The target is the MIT domain-containing protein of a Lokiarchaeota archaeon.

Target sequence: MQAQSDQKLRAPTHLGLLLKEAGSIALQAVNLDKENHPASTIPLYLHAAHLILESTILLTNGQGRFDFVKKAEEYLHRAKALIAQEITRNAEDNRKVTQIVDMSR

Starting binder sequence: MSEELVEKWEKVIKKRERIADRLLDIIERRGPKNRPGYRKVVREKFKKARKKSGKDLEVLLALVDILEEVVERYRAFFREEDFEEAWEEEE

Structure prediction before any mutation:
């Protein structure tokens, strides 16, 4: 819960601010994903991935870079899946609307 | 819904191309010098994706696909770099 206070409370770094924002945005994306709001979810996953990748550019070395890039890949993969689902749903909805119009004549 | 996504993502697309370019820059500066032209190939892929007639979600999907490819190479490069730094510490 509480991190080591003397390391986190001395001064926020650009890296620390990026990671904090990425975590907040990722949490929002997960919540909207659970609530089935893909139009709002997609940009949040993309933004979280972007912030994580920016953070890896600031990191100098270590296993943390590899793990952060993997997390960014996970968010990109989920965003891609949601985009593909939305494309499919739009095509299906167009077909249903056409069918309803044809029947109502 | 798709109209809102298209309007919002114009700035999102530019950021994605910019981050991909920065990752490729790191790979080219620190990696082996025997891979010329990949950055140009990626830039051409982004140009082609923007020109697709199916603008909204299909363009966004293609751009995310390209970014995923760049990120995979970036992750692989970090794995190599971490190994090299470990070898240097043994000296």
């Amino acid at each position: 819960m509480q991190a080591q206070s003397d390391q986190k409370l001395r001064a926020p770094t650009h890296l620390g601010l990026l990671l904090k924002e990425a975590g907040s945005i990722a949490l929002q994306a997960v919540n909207l994903d659970k609530e089935n709001h893909p139009a709002s979810t997609i940009p949040l996953y993309l933004h979280a991935a972007h912030l994580i990748l920016e953070s890896t550019i600031l990191l100098t070395n270590g296993q943390g870079r590899f793990d952060f890039v993997k997390k960014a890949e996970e968010y990109l993969h989920r965003a891609k899946a949601l985009i593909a689902q939305e494309i499919t749903r739009n095509a299906e909805d167009n077909r249903k609307v056409t069918q309803i119009v044809d029947m109502s004549r | 819904m798709s109209e809102e996504l298209v309007e919002k993502w114009e700035k999102v697309i530019k950021k994605r191309e910019r981050i991909a370019d920065r990752l490729l820059d790191i790979i080219e500066r620190r990696g082996p010098k025997n891979r010329p032209g990949y950055r140009k190939v990626v830039r051409e892929k982004f140009k082609k994706a923007r020109k697709k007639s199916g603008k909204d979600l299909e363009v966004l999907l293609a751009l995310v696909d390209i970014l995923e490819e760049v990120v995979e190479r970036y992750r692989a490069f970090f794995r190599e770099e971490d190994f090299e730094e470990a070898w240097e510490e043994e000296e």

All structures and binding effects described here come from computation, and none has been measured.

## Design 1: L23R

In the binder's first helix, L23 rests against target L53 and I57. Replacing it with arginine is predicted to weaken binding. R23 finds no lasting partner and the binder shifts: its I19 leaves target L53 and E54, while its R39 pairs with E54. A charged group probably suits this aliphatic patch poorly. The starting binder remains the incumbent, the best design so far and the base for the next replacements.

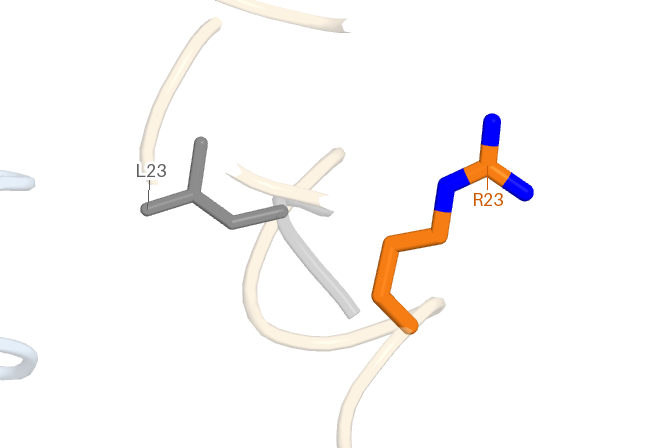
L23R, with the old binder laid onto the new pose, the old side chain gray and the new one orange; target residues, blue in close-ups, are too distant to be drawn. Throughout, dashed lines are the polar contacts of just the one model drawn; the discussion ignores those that don't recur across predictions.

## Design 2: E58M/V71E/R75K

These replacements lie along the binder's third helix. E58 touches target I87, V71 lies against target L53 and E73, and R75 meets target F66 and V69 while forming a salt bridge with E73. The result is a large predicted loss, and the binder cannot be placed reliably. V71E is a plausible cause, since it would put a carboxylate between a leucine and another acid, but its effect is not isolated.

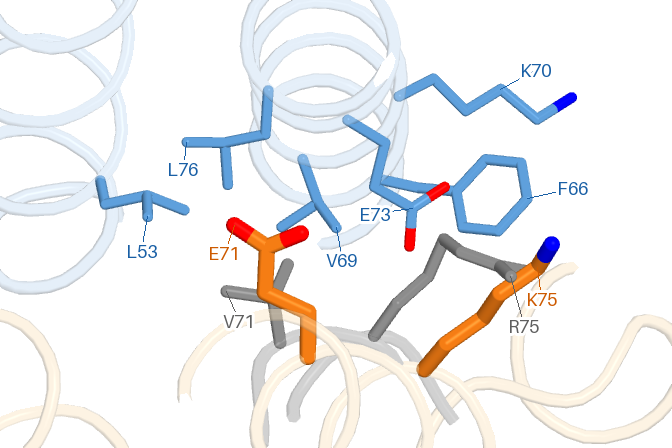
V71E and R75K with target L53, F66, V69, K70, E73 and L76.

## Design 3: L60S

Binder L60, in the third helix, contacts target I83. With serine here, the binder is predicted to bind far more weakly, and no dependable arrangement of the complex emerges. A small hydroxyl-bearing side chain presumably cannot supply the nonpolar bulk that leucine gives to the interface or to the binder's own fold.

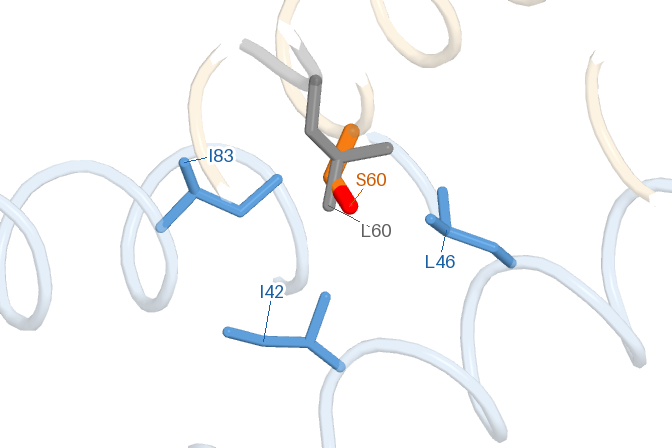
L60S with target I42, L46 and I83.

## Design 4: F78D

Aspartate replaces F78, whose ring extends from the binder's third helix to target T56, R65 and V69. This is expected to hurt severely, and it leaves the binding geometry uncertain. Although an acid could in principle pair with target R65, the cost of losing nonpolar surface and partly burying a charge probably outweighs that attraction.

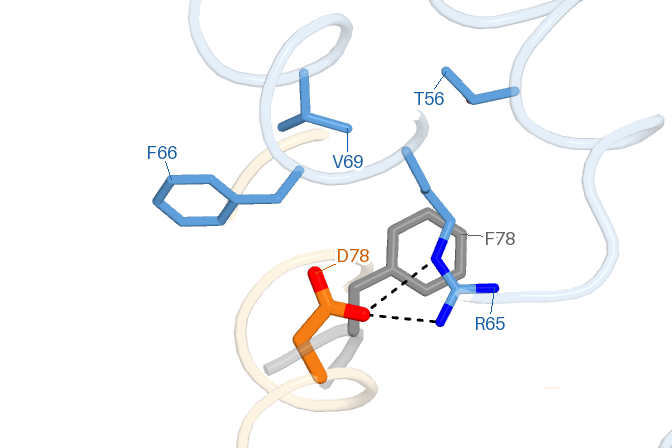
F78D with target T56, R65, F66 and V69.

## Design 5: L61I/E68K/E81V

On the binder's third helix, L61 meets target K80, I83 and I87, and E81 grazes target R65. Binder E68 touches target L76, hydrogen-bonds to the H77 backbone and forms a salt bridge with K80. Replacing all three leaves predicted binding about the same. I61 keeps its partners and adds target A84, while V81 stays marginal. K68 retains target L76 and hydrogen-bonds to H77, despite the like charge of K80 nearby. The original salt bridge thus appears dispensable. As with every tie, the incumbent stays.

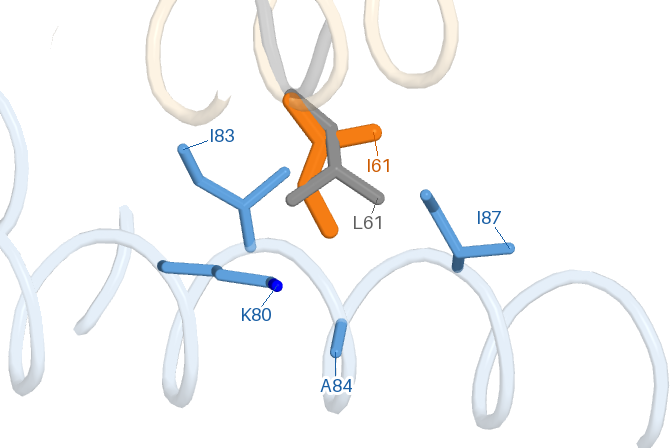
L61I with target K80, I83, A84 and I87.

## Design 6: L57A/V64I

Early in the binder's third helix, L57 covers target I83, E86 and I87; two turns on, V64 meets target L46. Shrinking the first and enlarging the second is far inferior by the score, and yields no trustworthy placement. Alanine may leave the target's isoleucines uncovered, or the added methyl group at position 64 may crowd the interface. The two effects cannot be separated.

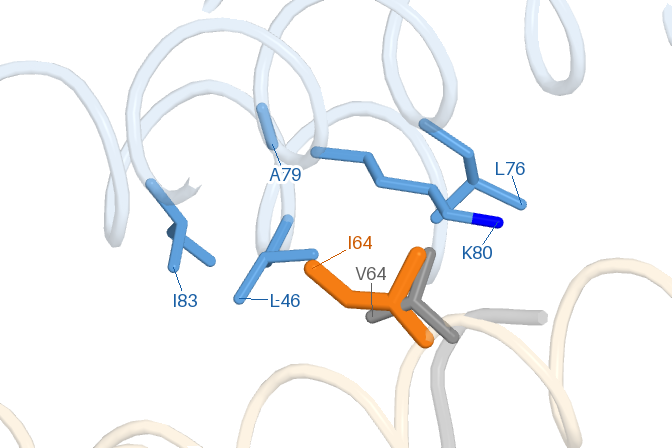
V64I with target L46, L76, A79, K80 and I83.

## Design 7: M1Y/K15H/E81D

Each of these binder residues only brushes the target: the terminal M1 at A39, the first helix's K15 at H50, and the third helix's E81 at R65. Predicted binding is essentially unchanged. H15 settles against target H50, Y1 and D81 have no stable partners, and binder E68 loses its contacts with target L76 and H77. These peripheral positions seem tolerant.

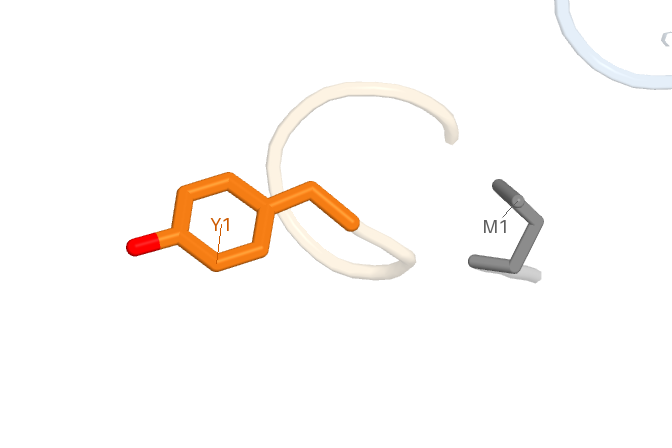
M1Y, with the old binder laid onto the new pose and no target residue near enough to draw.

## Design 8: F78V

Valine takes the place of the binder's F78 ring, which lies against target T56, R65 and V69. The replacement is predicted to strengthen binding. V78 keeps target R65, gives up T56 and V69, and reaches F66. Set beside the aspartate result, this suggests that the site favors nonpolar character but needs no aromatic ring. This design becomes the incumbent.

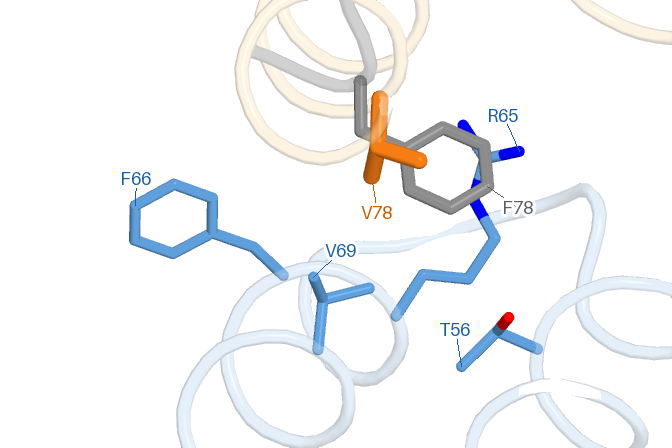
F78V with target T56, R65, F66 and V69.

## Design 9: R30N/L60I

R30, in the binder's first helix, sits near the like charge of target R65, while binder L60 rests on target I83. The pair of replacements gives a predicted loss. N30 makes no persistent contact, I60 scarcely reaches target I83, and binder E68 no longer lies against target K80. Any relief of repulsion is apparently outweighed by poorer packing. Together with L60S, this hints that leucine's shape matters as well as its hydrophobicity.

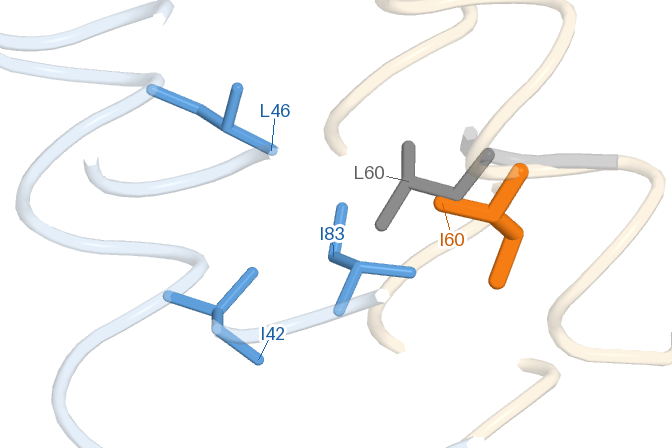
L60I with target I42, L46 and I83.

## Design 10: K15R/V64T

Binder K15 skims target H50, and binder V64 contacts target L46. With arginine and threonine in their places, the design is level with the incumbent by the score. R15 lies against target H50, whereas T64 only grazes its neighbors. Binder R16 loses a hydrogen bond to the target L46 backbone, and binder R22 loses its salt bridge with target E54. The new packing may offset these losses, or they may matter little.

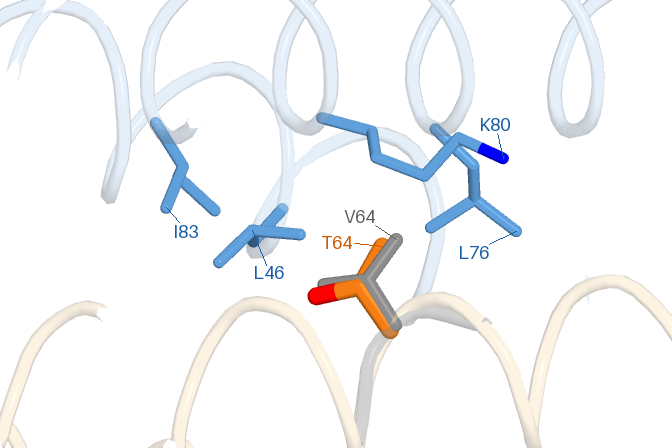
V64T with target L46, L76, K80 and I83.

## Design 11: V78Q

The incumbent's V78, in contact with target R65 and F66, becomes glutamine. Binding is predicted to weaken sharply. Q78 trades those contacts for a hydrogen bond to the backbone of G62, in a target loop. Binder Y74 also parts from target T56, and binder L23 from target L53. A polar group again seems ill suited to position 78, and the new hydrogen bond probably cannot repay the disturbed packing.

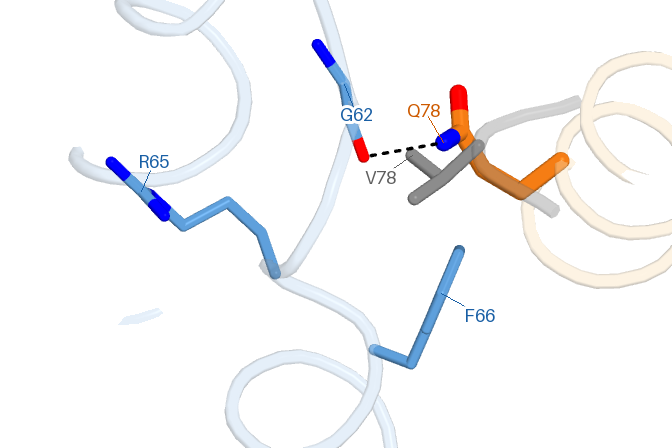
V78Q with target G62, R65 and F66.

## Design 12: R75K

Binder R75 lies across target F66 and V69 and pairs with E73. Lysine, introduced alone, is expected neither to help nor to hurt. K75 preserves these interactions and also touches target K70. A long aliphatic stem ending in a positive charge appears sufficient, which makes R75K an unlikely source of the predicted loss in design 2.

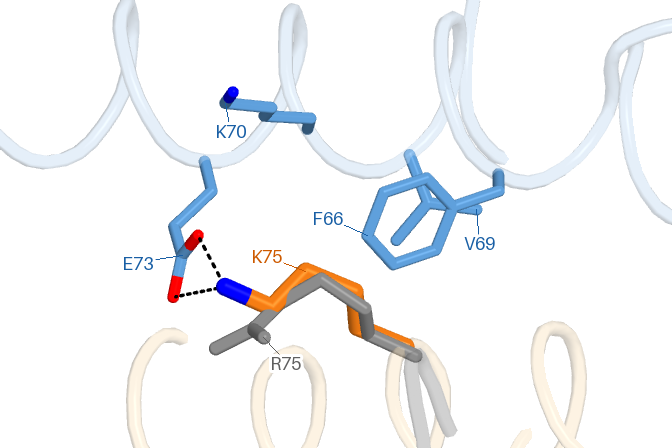
R75K with target F66, V69, K70 and E73.

## Design 13: L61F/Y74L

Binder L61 contacts target K80, I83 and I87. Further along the third helix, Y74 lies against target L53, T56 and V69 and hydrogen-bonds to T56. The altered binder is predicted to bind much more weakly. F61 keeps its partners and adds target A84, but L74 retains only V69. The binder shifts, and its D82 loses a salt bridge with target R65. Removal of the tyrosine's reach and hydroxyl is the likelier cause, though the bulkier F61 may contribute.

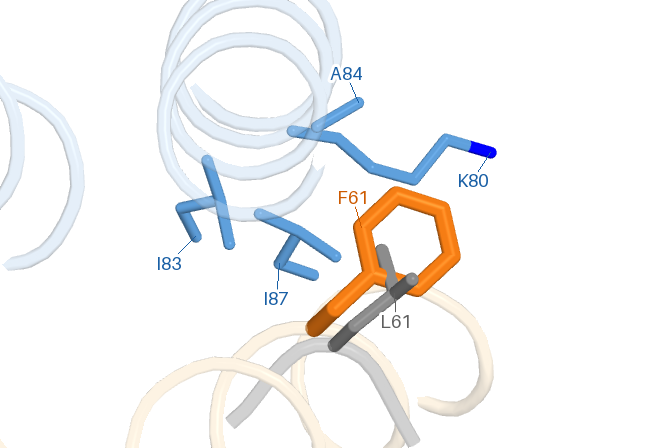
L61F with target K80, I83, A84 and I87.

## Design 14: V12I/E68Q

V12, in the binder's first helix, just reaches target L46, and binder E68 engages target L76, H77 and K80. These replacements make no appreciable difference to predicted binding. I12 meets target P43, while Q68 has only a hydrogen bond to target K80. Elsewhere, binder D82 bonds to the target G62 backbone and binder E72 approaches the like-charged target E73. Once more, position 68 seems not to need a negative charge.

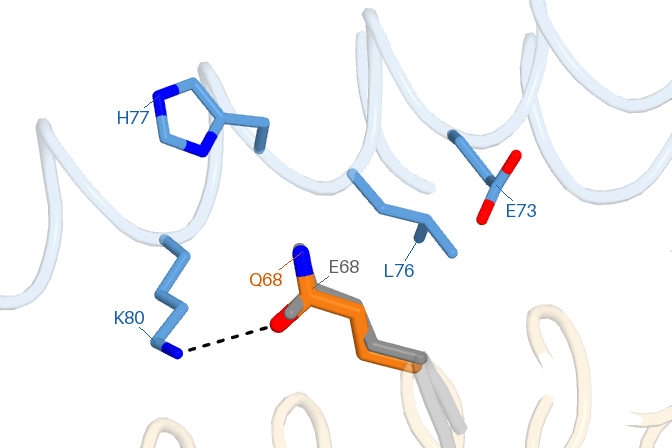
E68Q with target E73, L76, H77 and K80.

## Design 15: D82E/E85V

Toward the end of the binder's third helix, D82 forms a salt bridge with target R65, and E85 makes only glancing contact with target N61 in the incumbent. The predicted effect of replacing both is neutral. E82 loses the salt bridge and merely brushes target G62 and R65, while V85 remains marginal. An ion pair at this edge probably adds little because water competes for both charges.

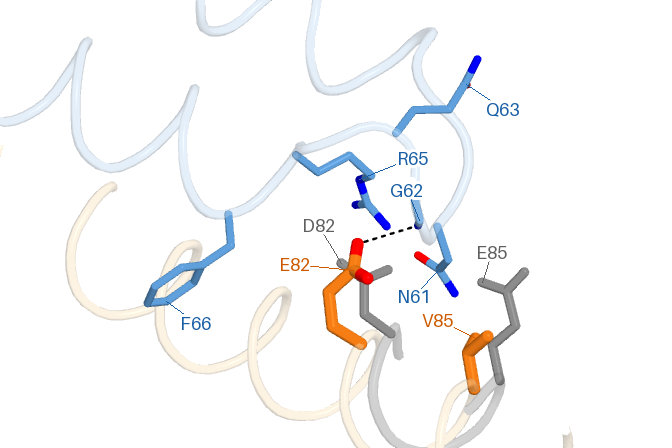
D82E and E85V with target N61, G62, Q63, R65 and F66.

## Design 16: V12L/E68L/R79K

Binder V12 grazes target L46, E68 meets target L76 and H77 and pairs with K80, and R79 rests on target F66. The combination is superior by the score and becomes the incumbent. L12 and K79 keep their predecessors' contacts, whereas L68 nestles among target E73, L76, H77 and K80. Binder K15 gains packing against target H50, although binder W9 leaves target I42 and P43. Leucine plausibly fits the carbon-rich surface around target L76 better than glutamate, lysine or glutamine does, but the credit cannot be assigned to it alone.

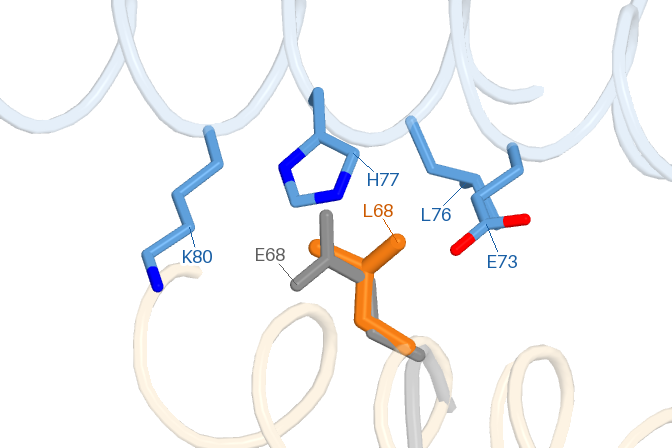
E68L with target E73, L76, H77 and K80.

## Design 17: I26V/R75K

I26, in the binder's first helix, touches target I57, and binder R75 now spans target F66, V69, K70 and E73. Shortening both leaves predicted binding much as it was. V26 still reaches target I57 and K75 keeps the salt bridge with target E73, though binder V64 and L68 slip away from target K80. Both replacements seem to preserve the essential chemistry, but neither is carried forward.

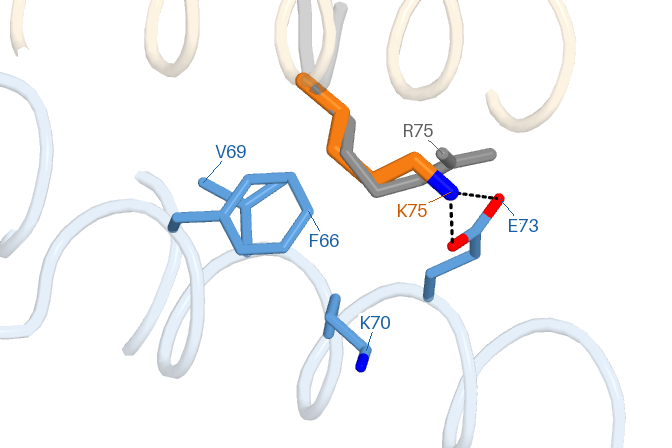
R75K with target F66, V69, K70 and E73.

## Design 18: I19V/E72A

The binder's first helix presents I19 to target L53 and E54, and its third holds E72 near the like-charged target E73. A large predicted loss follows their replacement. V19 keeps both partners and adds target H50, and A72 removes the charge conflict, so the local contacts do not explain the result. Binder Y74 does lose target L53, and binder K15 loses target H50, which may signal a less favorable seating of the helices.

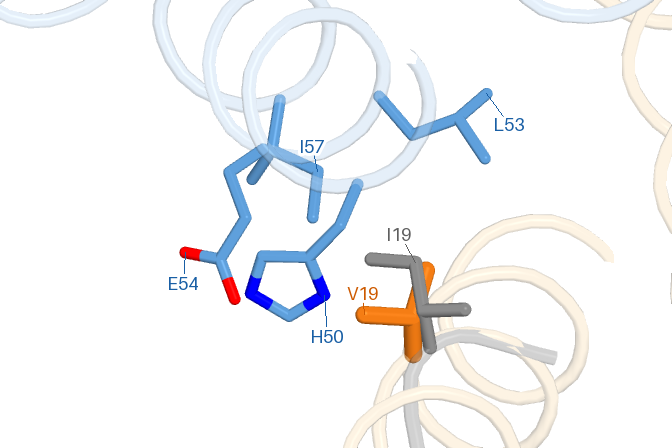
I19V with target H50, L53, E54 and I57.

## Design 19: E58I/V59L

Near the start of the binder's third helix, E58 rests against target I87, while V59 has no regular target partner. Replacing them is expected to help, and both changes are kept. I58 only skims target I87 and L59 remains out of contact, but the distant binder K15 gains a hydrogen bond to target H47. The direct contacts offer no explanation; an adjustment within the binder's fold is one possibility.

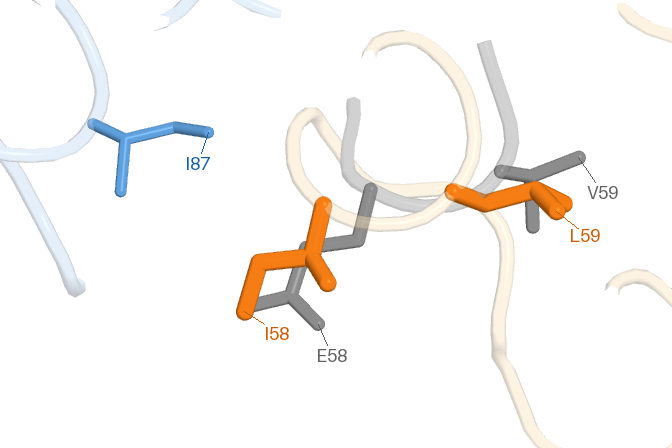
E58I and V59L with target I87.

## The resulting binder and the target's preferences

Design 19 is the best overall. It carries V12L/E58I/V59L/E68L/F78V/R79K and is predicted to bind far more tightly than the starting binder, through a confidently modelled interface.

Final binder sequence: MSEELVEKWEKLIKKRERIADRLLDIIERRGPKNRPGYRKVVREKFKKARKKSGKDLILLLALVDILLEVVERYRAFVKEEDFEEAWEEEE

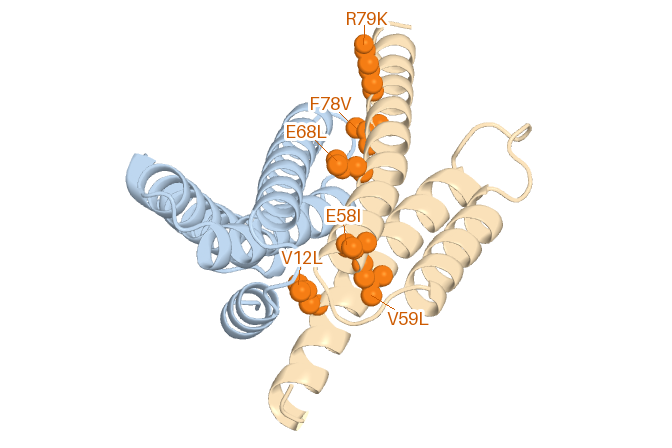
The whole final complex, with the target pale blue, the binder pale orange and the side chains that differ from the start as orange spheres.

The predictions favor a largely nonpolar face built from two binder helices. On the first, I19, L23 and I26 cover target L53 and I57, with valine tolerated at position 26. On the third, leucines at 57, 60 and 61 cover the region of target L46, I83 and I87, and L68 lies beside target L76. Binder V71 and Y74 converge on target L53, and the tyrosine also hydrogen-bonds to target T56. Position 78 does best with a compact nonpolar residue against target R65 and F66; F78V is the only predicted gain traced to a single replacement.

Charged positions appear more forgiving. Arginine or lysine at binder position 75 can pair with target E73, and the salt bridges from binder positions 68 and 82 seem expendable. The predictions argue most clearly against polar or charged side chains at binder positions 23, 60 and 78. Less directly, because the evidence comes from combined replacements, they discourage an acid at 71, isoleucine at 60, and smaller residues at 19, 57 or 74. On this target they favor preserving close nonpolar packing over adding a hydrogen bond or removing a pair of like charges.